The target is a PPC domain-containing protein from Mucilaginibacter, possibly a single domain of it, and the binder is a 64-residue minibinder.

Target sequence: MNKLLPVLLLMLTANFAFAQDDEYVKPGQVIEKGKAPAMKYRLVNTNGKVKTYIVALFRGDDILSGVTEFAEKEGIKFAQFNAVGAISSGRLGSYDRDKQMYHIFPVKQQAEIVSFIGNIATYNGKPVVHVHMSVSQSDGTMRGGHLFHGIVWPTLELMVTAYPEGVYKKKEDETGFVLTDPELMQ

Starting binder sequence: MSLGGLKMSELSKKVAEQYASNFPPEIQAPIRAKYEEAKANGEEASAYFKFANKLEREWEEANQ

In silico complex, binder last:
């Protein structure tokens, strides 16, 4: 009675085949799957109702989860940011129009962040963190695209400018993209 | 040539399965059924994608 061996072999074969094949992820709101327990931030400047924060993430913090948590705690409806730092692992994507999915490029090693640009806007009453990032690996090879997942090591330092007025997003049924619509008031 | 957009005949079953698996489990079955229907009817792939994304938006609204 050894029903587990054939199933295990099939699962191992399937896992190996998927590890050899490209990963694809459809457009939409990124679902948070991590935590940023080491995150710290403070307000460093105000100009009228416009607020500027320094936000720091540290070893093991999940980038998107951390920035989303910050946005929720501070009631951010619209912000922009850039950052410097490094990651120990990540998933970046580039959109394939014919498949209507992002082709995912894993980062499986320590990498320096060369660019980190993004914003926060509101979809269905919740902050959506949108980041494009590029990284250099130890041999100087580069990977970049839409950020799906990133683990900080040893630090990520964001300068966040938050605006009092909200900016809102709307899902496009043709593609599933959740797109910023400056004319949308809620 | 796909001058007017991607046809269902050009959307492989492997790609369609990868796509459907990205949706909430509760709506994957109707999305897979729509693939088979749209392919049999020779529809534009845009109709299939729009169906799936609309279904997800409705699911999100119902589960907010």
């Amino acid at each position: 009675m050894n029903k587990l061996l054939p199933v295990l072999l099939l699962m191992l074969t399937a896992n190996f085949a998927f590890a050899q094949d490209d990963e694809y992820v459809k457009p939409g709101q990124v679902i948070e799957k991590g935590k940023a327990p080491a995150m710290k931030y403070r307000l460093v400047n105000t100009n009228g109702k416009v607020k500027t924060y320094i936000v720091a993430l540290f070893r093991g913090d999940d980038i998107l989860s951390g920035v989303t948590e910050f946005a929720e705690k501070e009631g951010i409806k619209f912000a922009q940011f850039n950052a410097v730092g490094a990651i120990s692992s990540g998933r970046l994507g580039s959109y394939d129009r014919d498949k209507q999915m992002y082709h995912i490029f894993p980062v499986k090693q320590q990498a320096e962040i060369v660019s980190f640009i993004g914003n926060i806007a509101t979809y269905n009453g919740k902050p959506v963190v949108h980041v494009h990032m590029s990284v250099s690996q130890s041999d100087g090879t580069m990977r970049g695209g839409h950020l799906f997942h990133g683990i900080v090591w040893p630090t990520l330092e964001l300068m966040v400018t938050a605006y009092p007025e909200g900016v809102y997003k709307k899902k496009e049924d043709e593609t599933g993209f959740v797109l910023t619509d400056p004319e949308l008031m809620q | 040539m796909s001058l007017g957009g991607l046809k269902m005949s050009e959307l492989s079953k492997k790609v369609a399965e990868q796509y459907a698996s990205n949706f909430p489990p509760e709506i994957q079955a109707p999305i897979r059924a729509k693939y088979e229907e749209a392919k049999a009817n020779g529809e534009e792939a845009s109709a299939y994608f729009k169906f799936a994304n609309k279904l997800e938006r409705e699911w999100e609204e119902a589960n907010q």

The site combines strand and loop residues of the target: Y24 to K26, Q29, D98 to M101, Y123, N124, K171 and D173 to G176. The binder faces it mainly with helices 1 and 3. All structures and binding effects described here are computed, not measured. Each candidate carries one or more swaps in the binder and is compared with the reference, the best design so far, initially the starting sequence.

Benchmarked against the reference, the L6K candidate ranks equally for predicted binding. Binder L6, in a loop, rests against target D98. Lysine could pair with that carboxylate but only grazes it, while binder Y19 picks up contact with target Q100. The swap is not retained.

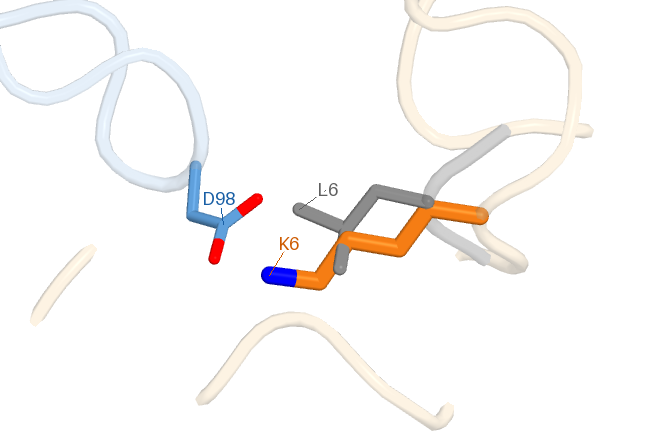
L6K beside target D98, with the old side chain gray, the new one orange and target residues blue. Dashes in these pictures mark polar contacts in a single prediction; the description keeps to bonds found in a majority of the models.

In terms of predicted binding, R57N is a step backward. On helix 3, binder R57 lies against target K171 and forms a salt bridge with D173. Asparagine hydrogen-bonds to both, but being short and neutral it probably cannot replace the charge pair. Binder N53 also loses contact with target G176, and binder E60 its hydrogen bond to target Y123.

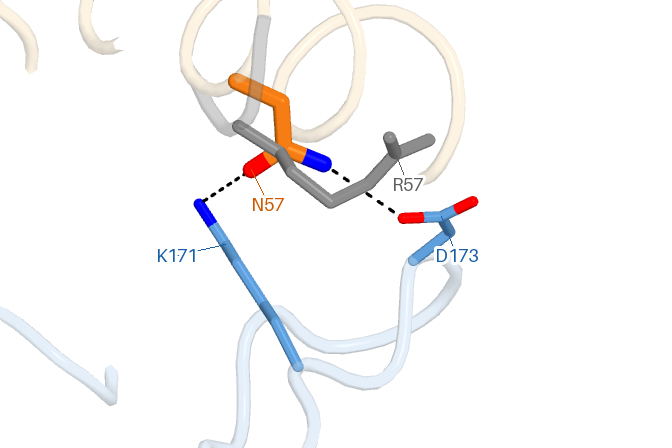
R57N with target K171 and D173.

When K54N is applied, binding is expected to weaken. Binder K54, also on helix 3, leans on target D173, where a positive charge suits the acidic loop. The asparagine candidate cannot be reliably positioned on the target, so no new contacts explain the loss.

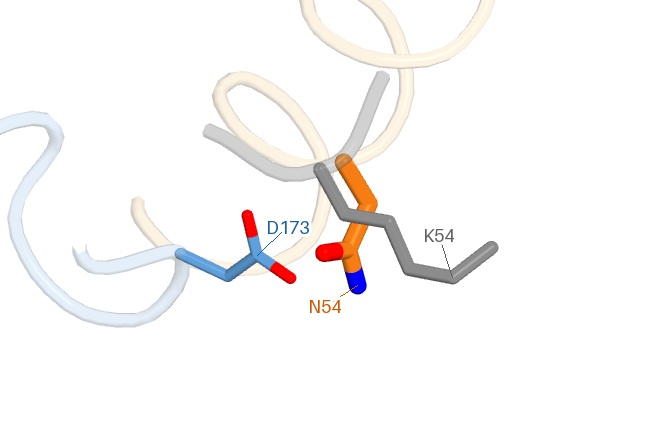
K54N with target D173.

The candidate combining R57K and E60Q ranks below the reference for predicted binding. The original helix 3 residues form salt bridges, R57 to target D173 and E60 to target K171, and E60 also hydrogen-bonds to target Y123. Lysine keeps a charge with fewer hydrogen-bond donors, and glutamine removes one. The modelled placement is uncertain, and neither swap can be blamed individually.

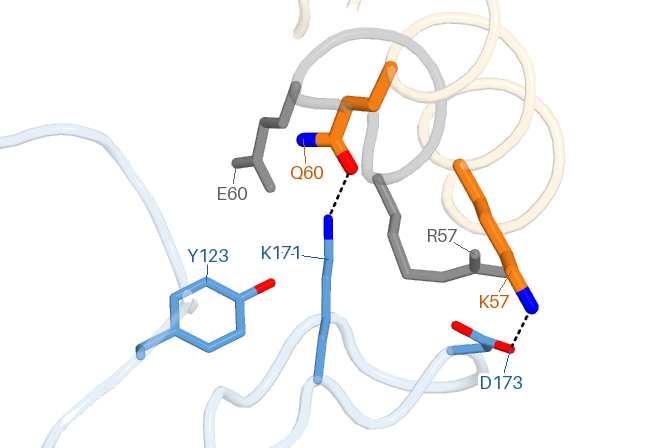
R57K and E60Q with target Y123, K171 and D173.

For predicted binding, Q18E is neither a gain nor a loss. Binder Q18, on helix 1, only skims target D22, Y24 and M101. Glutamate settles against Y24 and M101, and binder Y19 reaches target K26. The new charge finds no salt-bridge partner, which may be why closer contact brings no benefit. Q18 stays.

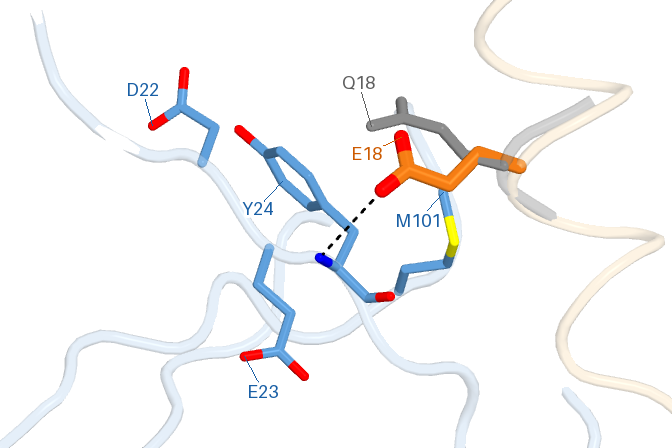
Q18E with target D22, E23, Y24 and M101.

With N53S, modelled binding persists essentially unchanged. Binder N53, on helix 3, hydrogen-bonds to the backbone of target D173 and sits against D173 and G176. Serine bonds to the backbone of both, and helix 1 gains contacts with target Y24, K26 and M101. Either small polar residue seems adequate here, and N53 is kept.

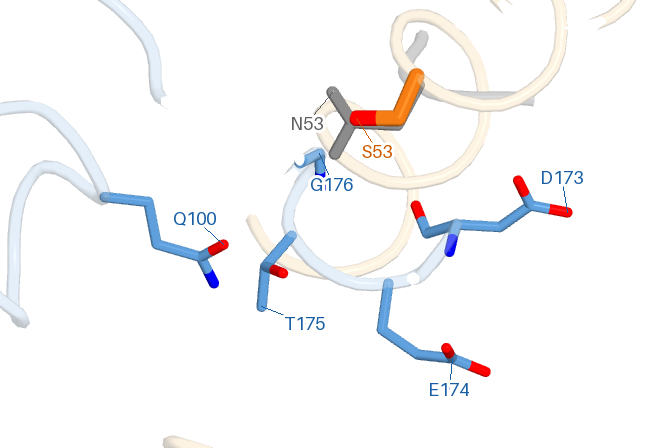
N53S with target Q100 and D173 to G176.

Compared with the reference, the N22I candidate ranks lower for predicted binding. Binder N22, on helix 1, touches target V25 and K26 and hydrogen-bonds to the K26 backbone. An isoleucine side chain cannot make that bond, a plausible cause, although the resulting complex is too uncertain to inspect.

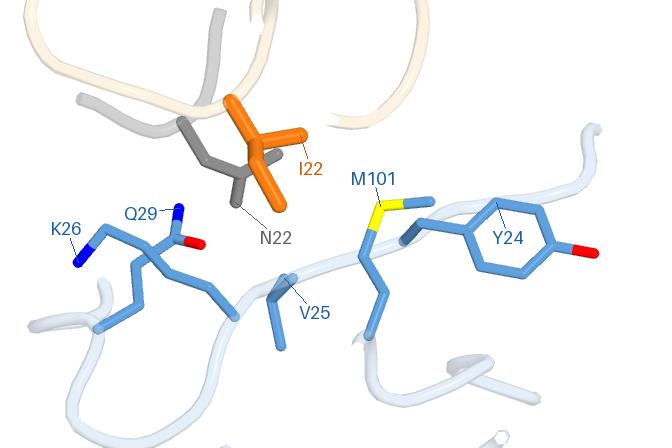
N22I with target Y24, V25, K26, Q29 and M101.

N22V is likewise a predicted step backward. Valine is smaller than isoleucine but also branched and nonpolar, and it too yields no dependable placement. This suggests that the trouble lies less in bulk than in leaving the target backbone without a polar partner.

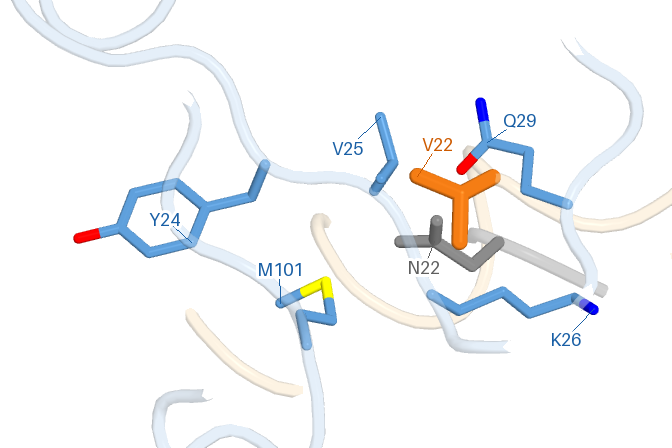
N22V with target Y24, V25, K26, Q29 and M101.

When Q18I is applied, binding is expected to strengthen. In place of the glancing contacts of glutamine, isoleucine packs against target F18 and M101. Glutamate also reached M101 without benefit, so the gain probably comes from matching nonpolar surfaces. This candidate becomes the reference.

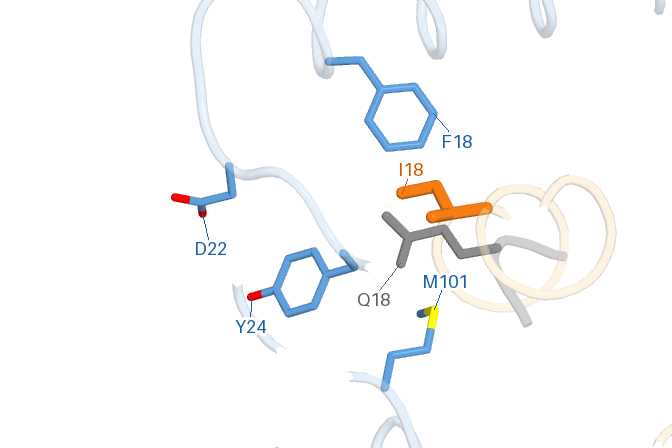
Q18I with target F18, D22, Y24 and M101.

Benchmarked against this reference, the N22Q candidate ranks higher for predicted binding. Glutamine preserves the contacts of asparagine with target V25 and K26, including the backbone hydrogen bond, and adds a bond to the Y24 backbone and contact with Q29. It retains the amide that isoleucine and valine lack, and its extra methylene apparently gives useful reach. The reference now carries Q18I and N22Q.

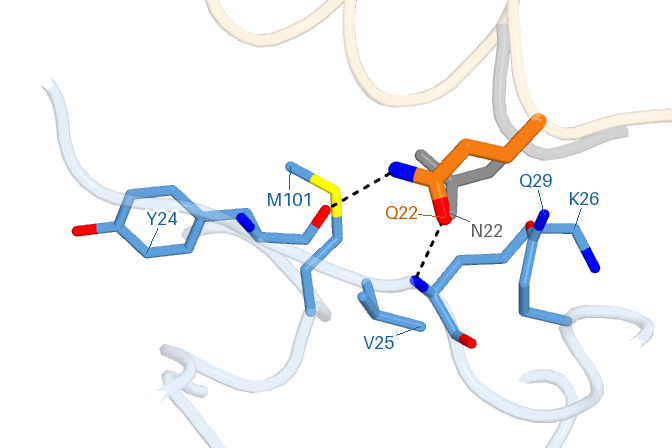
N22Q with target Y24, V25, K26, Q29 and M101.

In terms of predicted binding, Y19R leaves matters about level. Binder Y19, on helix 1, lies against target K26 and M101. Arginine keeps M101, gives up K26 and hydrogen-bonds to target Q100, as binder N53 now does too. Binder E60 loses its bond to target Y123, so gains and losses may cancel. The reference stands.

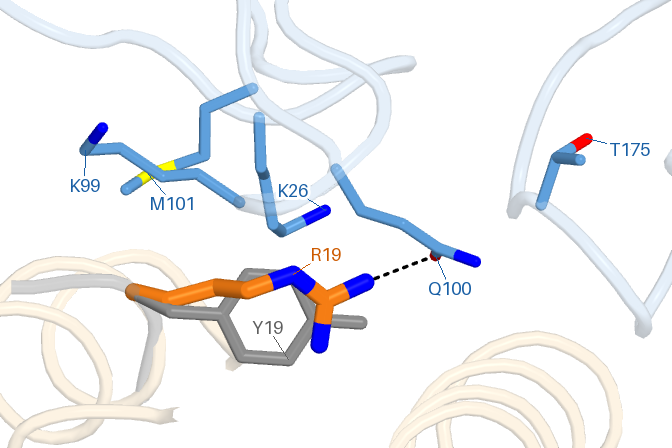
Y19R with target K26, K99, Q100, M101 and T175.

With V15D, computed binding stays much the same. Binder V15, on helix 1, rests on target K99, and aspartate adds a salt bridge to that contact. The bond from binder E60 to target Y123 again disappears, and an exposed charge pair may gain little over solvation in water. The reference is unchanged.

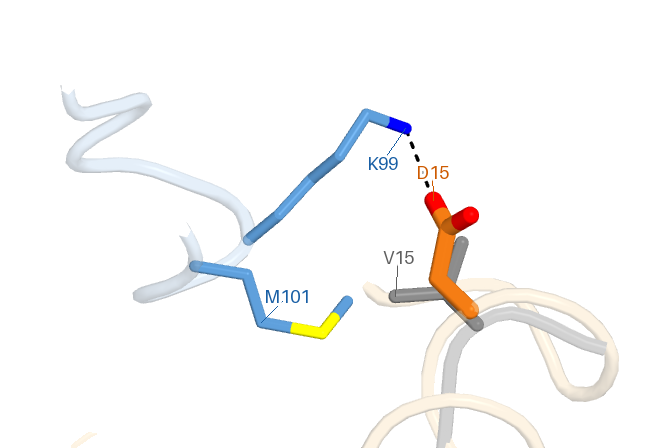
V15D with target K99 and M101.

Tested on the current reference, the K54N candidate ranks lower for predicted binding. Unlike lysine, asparagine hardly reaches target D173. Binder K50 also loses its contact with D173 and its salt bridge to target E174, while binder N53 trades a backbone hydrogen bond at target T175 for one at E174. A long, basic residue at position 54 seems to help seat helix 3 on this loop.

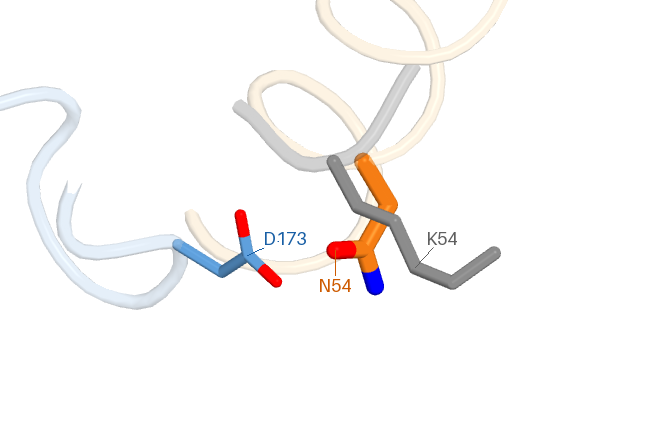
K54N with target D173.

Together, F23W and E60K are a large step backward in predicted binding. Binder F23, in a loop, packs against target K26, where tryptophan needs more room. Binder E60 bonds to target Y123 and K171, and lysine would put like charges together. Both explanations are plausible, but the complex has no trustworthy arrangement and the two effects cannot be separated.

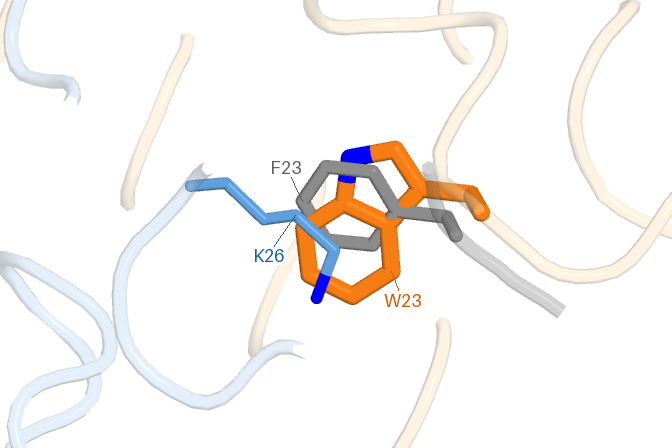
F23W with target K26.

When L6K is applied to the current reference, binding should remain about the same by prediction. Lysine again exchanges the packing of leucine against target D98 for a marginal contact, with no salt bridge. L6 stays.

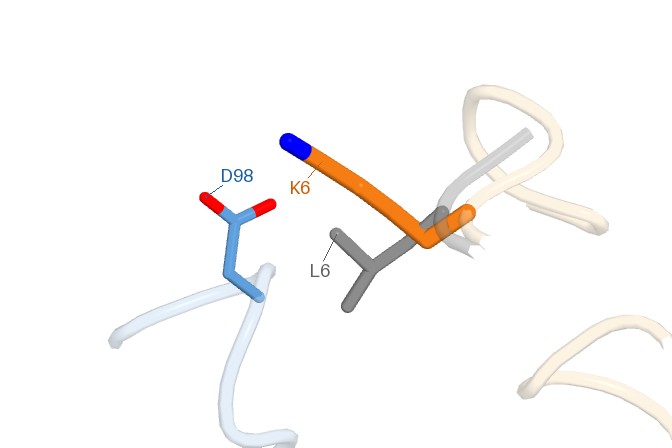
L6K with target D98.

The candidate combining V15D and Y19R ranks above the reference for predicted binding. Binder D15 adds a salt bridge to the contact valine made with target K99. Binder R19 keeps the contacts of tyrosine with target K26 and M101, lies against Q100, and hydrogen-bonds to both its side chain and backbone. Binder N53 also bonds to Q100. Neither swap helps alone, so the gain belongs to the pair, perhaps because D15, about one helical turn away, helps position R19. Both are retained.

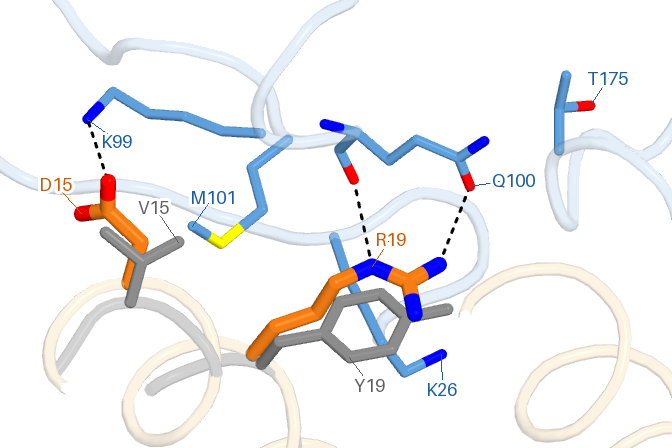
V15D and Y19R with target K26, K99, Q100, M101 and T175.

This last candidate is the best overall. It carries V15D, Q18I, Y19R and N22Q, all on helix 1, and is predicted to bind far better than the start, with a confidently modelled interface.

Final binder sequence: MSLGGLKMSELSKKDAEIRASQFPPEIQAPIRAKYEEAKANGEEASAYFKFANKLEREWEEANQ

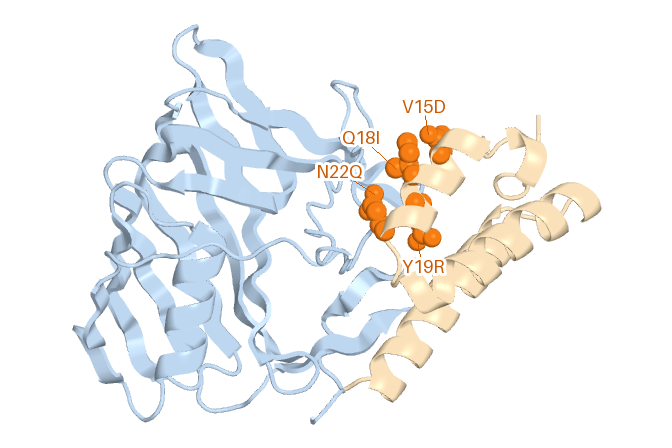
The final complex, with the target pale blue, the binder pale orange and side chains that differ from the start as orange spheres.

On helix 1, the predictions favor a nonpolar residue at binder position 18 against target M101, and a long amide at 22 to bond with the backbone of target Y24 and K26. They also favor aspartate at 15 together with arginine at 19, addressing target K99 and Q100. On helix 3, they favor keeping K54 and R57 against target D173, with a small polar residue at 53 for the loop backbone. Binder K50 pairs with target E174, E56 with target K26 and K171, and E60 with K171, although none of these is tested alone. The changes to avoid are branched nonpolar residues at 22, asparagine at 54 or 57, and the combinations R57K with E60Q and F23W with E60K.